A lone tryptophan, in a loop at the tail of the chain, is the landmark of this site on a bacterial plasmid stabilization protein. The rest of the site takes in aromatic and aliphatic side chains from nearby loops and strands, along with one face of a helix. The binder is a nanobody, and each chain is numbered sequentially. All structures and binding outcomes here come from computation, and none has been measured.

Target sequence: MTIIKDVYFMNRLYIILRYIARDKKSASKKFENELNQKIKALIDSPYKYRASYYFESNEYRDLIYHGYTIIYKVQSDKILVLDIFKWQEK

Starting nanobody: QVQLVESGGGLVQAGGSLRLSCAASGFTYDPSSAAWYRQAPGKEREWVAAIIISLSATKYADSVKGRFTISRDNAKNTVYLQMNSLKPEDTAVYYCYVFVAADYWGQGTQVTVSA

In silico complex, binder last:
Amino acid sequence: MTIIKDVYFMNRLYIILRYIARDKKSASKKFENELNQKIKALIDSPYKYRASYYFESNEYRDLIYHGYTIIYKVQSDKILVLDIFKWQEK
Amino acid sequence: QVQLVESGGGLVQAGGSLRLSCAASGFTYDPSSAAWYRQAPGKEREWVAAIIISLSATKYADSVKGRFTISRDNAKNTVYLQMNSLKPEDTAVYYCYVFVAADYWGQGTQVTVSA
């Protein structure tokens, strides 16, 4: 089983990491490293996180990390990481 | 400079329709998500609708499902809320929200639905 990251996810993650790095580069690197570890761990537990709030299919899942939602899809032999986004919780 | 400008609010009779617009300008990158919130006098702000722009995935609060539609025109960088079958309880200030790397909010537009 492999992890495939969509270009939308990679581009938006880059933008988020740059924004964090404006304040503190070490925080941006920590964010990236921890998120990558959580994504890699999906290989062992693809359904660990909740069914997606945004799709009716059980194959879409929401990984929540520091208020960000990473939406991914579980397929036969791969996990497709689709996007990263955030809502205002209030 | 980054700006969100809501328009399309106003006074309407119950059963009527309004279309809210949220024009975004000054952003270097396209937003990943957008949403509408509302706040009635004396109540807490509540989420109404959201769109995940890359996926065109939408979600609605139960109170507005089947009546409201969120959409986006990528060419105009504008988010819409089509509000149909309006009820007096939909009366509120409606706020546009977008996310890029930080949260951005509009100033709000008043919607008043008379019985």
């Amino acid at each position: 089983m492999t992890i495939i990251k969509d270009v939308y996810f990679m581009n938006r993650l880059y933008i988020i990491l740059r924004y964090i790095a404006r304040d503190k580069k070490s925080a941006s690197k920590k964010f990236e490293n921890e998120l990558n570890q959580k994504i890699k761990a999906l290989i062992d537990s693809p359904y660990k996180y909740r069914a997606s709030y945004y799709f009716e299919s059980n194959e879409y899942r929401d990984l929540i990390y520091h208020g960000y939602t990473i939406i991914y899809k579980v397929q036969s032999d791969k996990i497709l990481v689709l996007d990263i986004f955030k809502w205002q919780e209030k | 400079q980054v700006q969100l400008v809501e328009s399309g609010g106003g006074l309407v009779q119950a059963g009527g329709s309004l279309r809210l617009s949220c024009a975004a300008s000054g952003f270097t990158y396209d937003p990943s998500s957008a949403a509408w919130y509302r706040q009635a006098p004396g109540k807490e702000r509540e989420w109404v609708a959201a769109i995940i722009i890359s996926l065109s995935a939408t979600k609605y609060a139960d109170s507005v499902k089947g009546r409201f539609t969120i959409s986006r025109d990528n060419a105009k960088n504008t988010v819409y809320l089509q509000m149909n079958s309006l009820k007096p309880e939909d009366t509120a200030v409606y706020y546009c929200y977008v996310f890029v790397a930080a949260d951005y909010w509009g100033q709000g537009t008043q919607v008043t639905v008379s019985a």

At the start, binder W47, A50 and Y97 surround that tryptophan, target W87. CDR2 covers target Y54, F55 and the neighboring strands, CDR1 meets the helix around target R12, and CDR3 reaches from target F85 to I15 and Y19. Each trial edits the parent sequence, meaning the best design so far, and is judged against it.

Trial 1 makes L55G and A101F, and predicted affinity decreases sharply. In the parent, binder L55 lies against target F55, I71 and L82, while binder A101 sits on target I15 and Y19. Glycine gives up a hydrophobic side chain, and phenylalanine may crowd the helix. The variant cannot be placed reliably on the target, so either explanation is an inference.

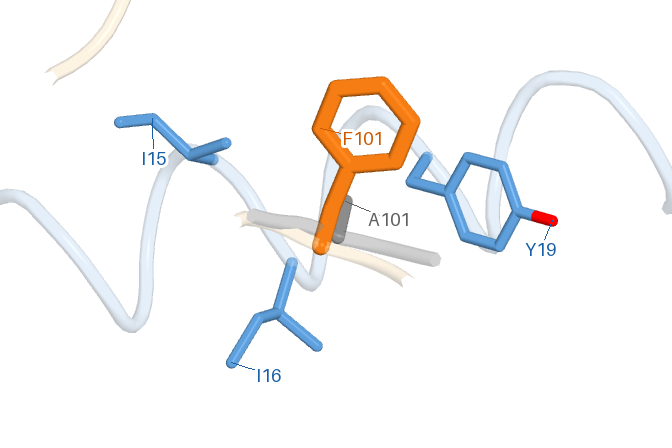
A101F beside target I15, I16 and Y19, with the old side chain gray, the new one orange and target residues blue. Throughout, dashed lines are the polar contacts of just the one model drawn; the description keeps to bonds found in a majority of the models.

Trial 2, I52L with A57M, gives a poorer predicted binder. Binder I52 normally rests on target Y54 and F85, and binder A57 on target F55. Both replacements are hydrophobic, so the difficulty may be shape: leucine branches at a different carbon, and methionine is much longer than alanine. No dependable model of the complex shows which matters.

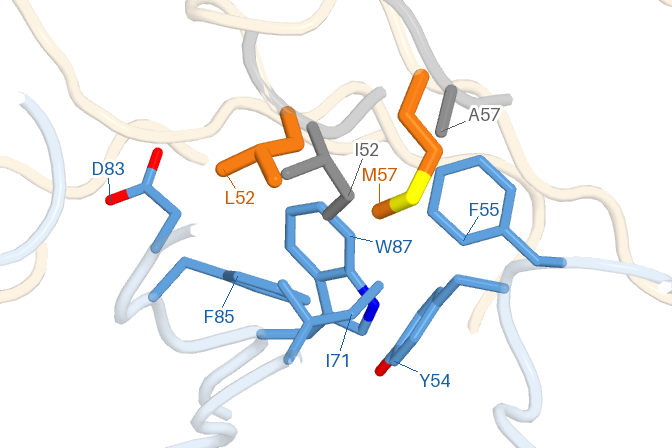
I52L and A57M near target Y54, F55 and F85.

Trial 3 pairs P31F with V100A and leaves predicted affinity about the same. Binder position 31 keeps its hydrogen bond to target R12, which uses the backbone and needs no particular side chain. Binder V100 only grazes target I15 and I16, so alanine has little to lose. Binder Y29 also drops its hydrogen bond to target R18, with no evident net cost. The parent stays.

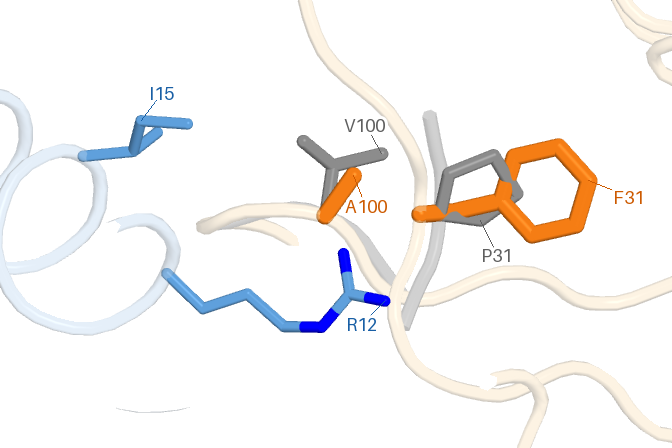
P31F and V100A with target R12 and I15.

Trial 4 combines P31Y and F99M, which is expected to hurt badly. The parent's P31 makes the backbone bond to target R12, and its F99 nestles among target Y68, F85 and K86. Since position 31 has already accepted an aromatic ring, replacing the flat F99 with a flexible chain is the likelier cause, though the edits are not separated and the binding geometry is uncertain.

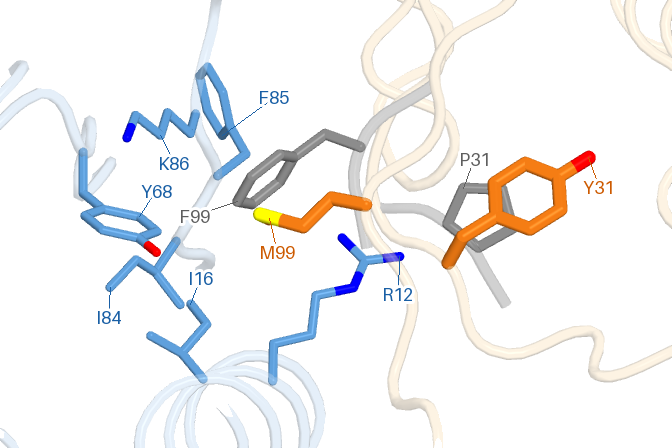
F99M and P31Y near target R12, Y68, F85 and K86.

With I52T and D103M in trial 5, predicted affinity decreases steeply. Threonine keeps the branching of binder I52 but is smaller and puts a hydroxyl beside target Y54 and F85, plausibly a poor trade. Binder D103 only brushes target K86, although removing its charge could also count. The new contacts cannot be established.

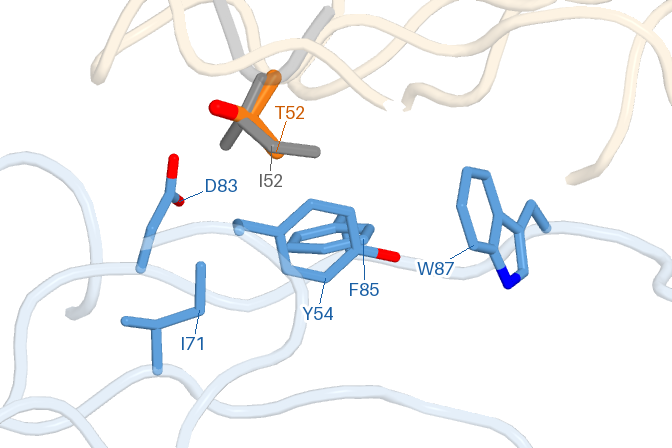
I52T among target Y54, I71, F85 and W87.

Trial 6 tries P31F with S56G and is expected to make little difference. The backbone bond from binder position 31 to target R12 survives again, and binder position 56 has no lasting contact as either serine or glycine. Its neighbor L55 slips off target L82, apparently without much consequence. Neither edit is kept.

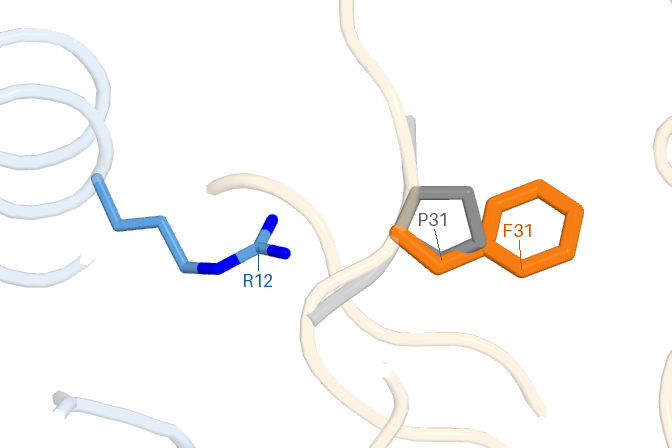
P31F next to target R12.

Trial 7 introduces Y29E and Y97L, and the pair is expected to hurt. In the parent, binder Y29 leans on target I15 and hydrogen-bonds to R18, while binder Y97 lies against target W87 and bonds to the backbone of K86. Glutamate might pair with an arginine but offers little to an isoleucine, and leucine has neither ring nor hydroxyl. With no settled arrangement for the variant, lost aromatic surface is only a plausible cause.

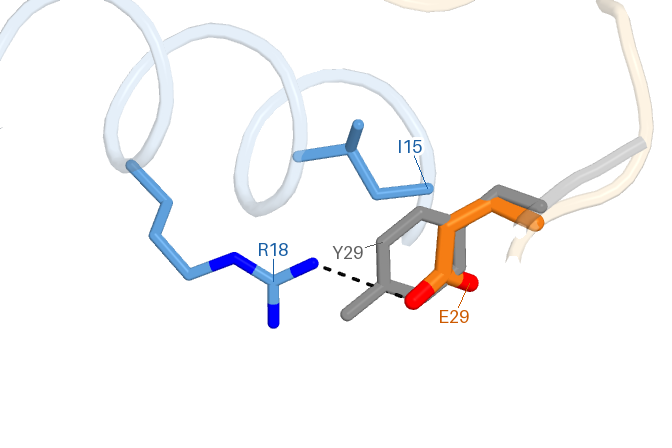
Y29E near target I15 and R18.

In trial 8, Y29L and S54D yield a poorer predicted binder, whose position on the target is uncertain. Leucine could still meet target I15, but with less reach than the binder's tyrosine. Binder S54 touches target Y8 and hydrogen-bonds to D83, so aspartate there would bring like charges together. That repulsion may contribute.

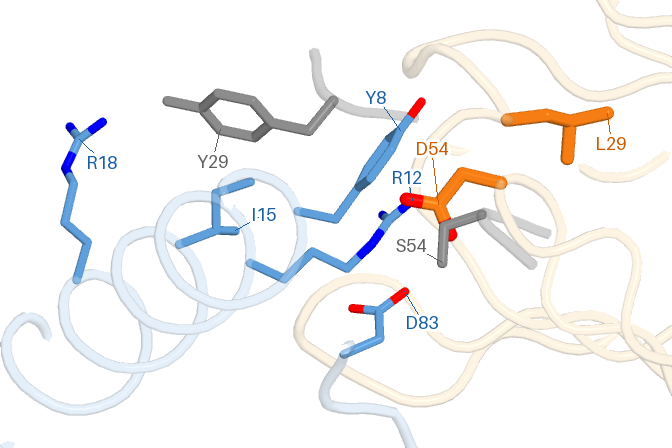
S54D and Y29L, with the variant laid onto the earlier design's pose, near target Y8, I15, R18 and D83.

Trial 9, I52S plus S54A, is a much poorer predicted binder. Serine removes most of the hydrocarbon that binder I52 presents to target Y54 and F85, and alanine removes the hydroxyl that binder S54 offers target D83. Weakening both CDR2 contacts at once may explain why no convincing complex emerges.

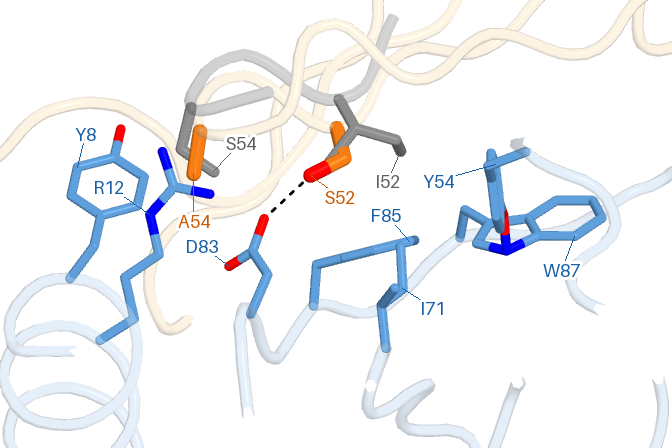
I52S and S54A near target Y8, Y54, D83 and F85.

Trial 10 makes A57Y and F99Y, and predicted affinity decreases greatly. A large ring replaces the methyl of binder A57 against target F55, and binder F99 acquires a hydroxyl in its niche by target Y68, F85 and K86. Either might overfill a close fit, but the variant's placement is too unreliable to tell.

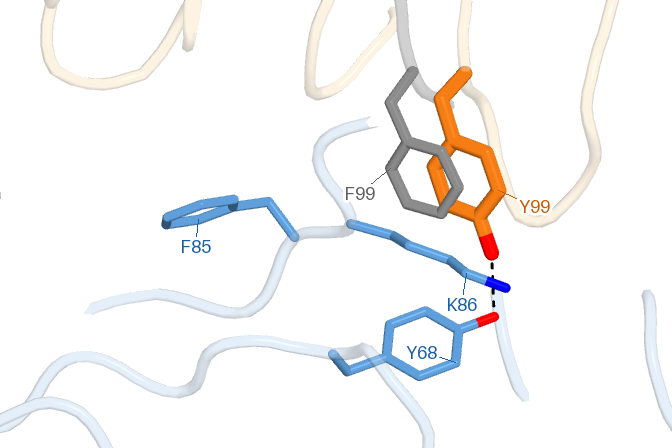
F99Y beside target Y68, F85 and K86.

Trial 11 joins P31F to S33P, and predicted affinity increases. Binder S33 had hydrogen-bonded to the backbone of target K86; proline instead lies against target F85 and W87, adding nonpolar surface and perhaps stiffening CDR1. Binder F31 makes no lasting contact, and the backbone bond to target R12 passes to binder S32, which otherwise stops resting on that arginine. Binder Y37 gains a hydrogen bond to target W87, and binder F99 trades target Y68 for I16. The earlier neutral results with P31F hint at a role for the proline, but it is never tested alone. Both edits enter the parent sequence.

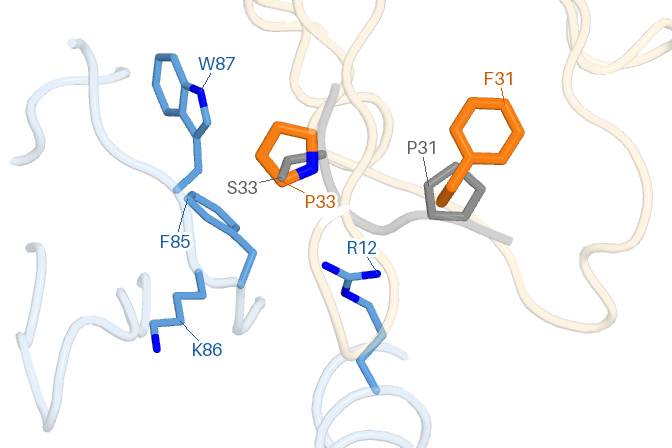
S33P and P31F with target R12, F85, K86 and W87.

Trial 12 adds A57V and V100Y, giving a better predicted binder. In this parent, binder A57 only skims target Y54, whereas valine engages both Y54 and F55. It may fill a modest gap for which methionine and tyrosine are too long. Binder Y100 settles onto target I15, which the valine it replaces hardly reached. Elsewhere, binder Y29 picks up target N11, and binder Y97 loses its bond to the backbone of target K86. The pair shares the credit and is carried forward.

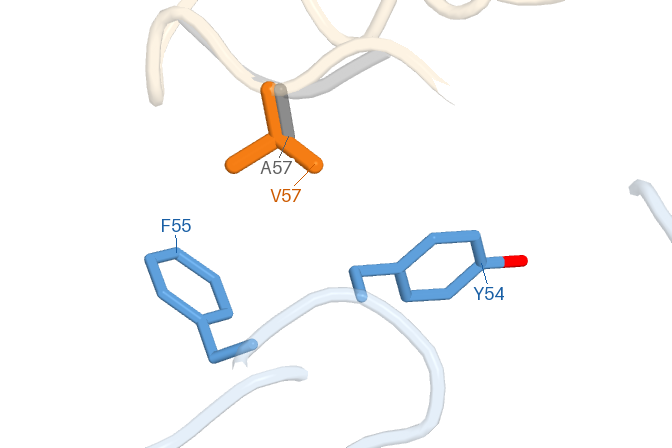
A57V with target Y54 and F55.

Trial 13 makes A34N and Y97W, which together are expected to help. Binder position 97 stays against target W87, now with a broader ring, and the tyrosine hydroxyl may be dispensable because its hydrogen bond is already gone. Binder position 34 has no persistent target contact before or after, so contacts do not explain any part it plays. Binder D30 gains a salt bridge with target R12, while binder P33 moves off target W87. Both edits join the parent sequence.

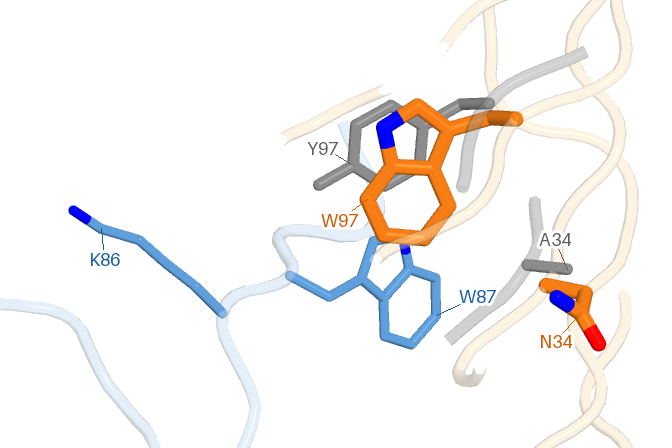
Y97W and A34N near target K86 and W87.

Trial 14, W97Y with Y100G, is expected to hurt severely. It shrinks the binder's ring against target W87 and removes the one against target I15, leaving no trustworthy model of the complex. Earlier parents carried Y97, and alanine was tolerated at position 100, so lost bulk seems an incomplete explanation. Glycine may also loosen CDR3.

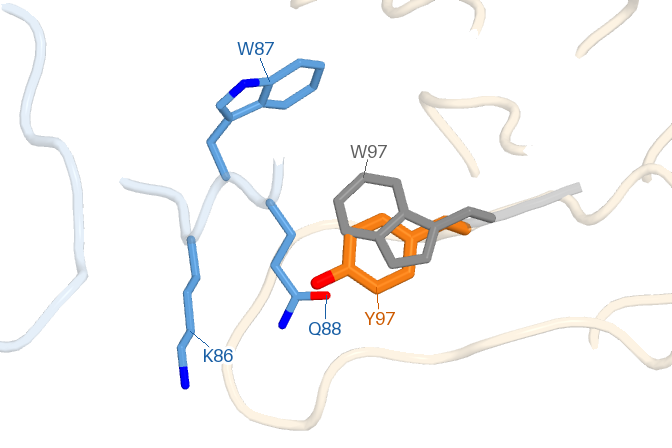
W97Y near target K86, W87 and Q88.

After D30Y and L55F in trial 15, predicted affinity decreases heavily. Binder D30 touches target Y8 and holds R12 through a backbone bond and a salt bridge, and tyrosine cannot supply the charge. Binder L55 is by now enclosed by target Y54, F55, I71, L82 and F85, where a rigid ring may not fit. The variant's contacts remain unresolved.

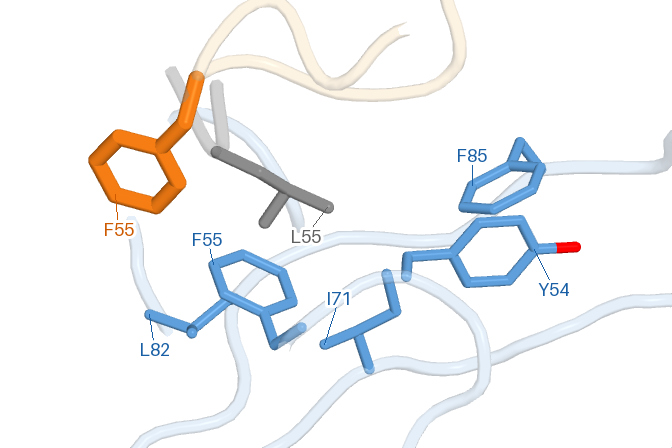
L55F among target Y54, F55, I71, L82 and F85.

Trial 16 combines F99P and D103L and produces a far poorer predicted binder. The parent's F99 spans target R12, I16, F85 and K86; proline cannot cover that space and may distort CDR3. Leucine also removes the charge of binder D103, at the fringe of target K86. No reliable geometry is available to distinguish these effects.

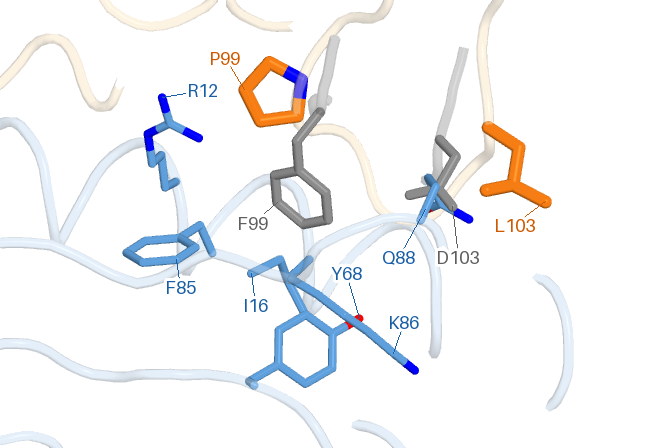
F99P and D103L near target R12, I16, F85 and K86.

The best design overall comes from trial 13 and carries P31F, S33P, A34N, A57V, Y97W and V100Y. It is a far better predicted binder than the start, and its interface is modelled with confidence.

Final nanobody: QVQLVESGGGLVQAGGSLRLSCAASGFTYDFSPNAWYRQAPGKEREWVAAIIISLSVTKYADSVKGRFTISRDNAKNTVYLQMNSLKPEDTAVYYCWVFYAADYWGQGTQVTVSA

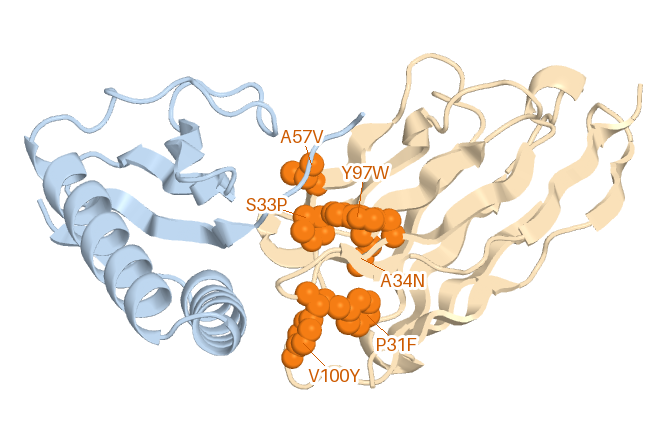
The whole final complex, with the target pale blue, the binder pale orange and side chains that differ from the start as orange spheres.

Against this target, the predictions favor close hydrophobic fit supported by a few polar contacts, though paired edits make each single-position preference tentative. Target W87 is best served by binder W47, A50 and a broad aromatic at 97, with a hydrogen bond from binder Y37. The patch around target Y54, F55 and F85 favors aliphatic binder side chains of the proper size: proline at 33, isoleucine at 52, leucine at 55 and valine at 57. Binder F99 links that patch to the helix, and every variant replacing it fares much worse.

Along the helix, the predictions favor binder tyrosines at 29 and 100 against target I15, and small alanines at 101 and 102 by target Y19. Keep binder D30 opposite target R12, and the small hydroxyl of binder S54 opposite target D83. Binder positions 31 and 56 appear more permissive. The predictions argue against polar residues at binder 52, an acid facing target D83, long or bulky side chains at 57 and 101, glycine or an aromatic at 55, and glycine or proline in place of the CDR3 rings.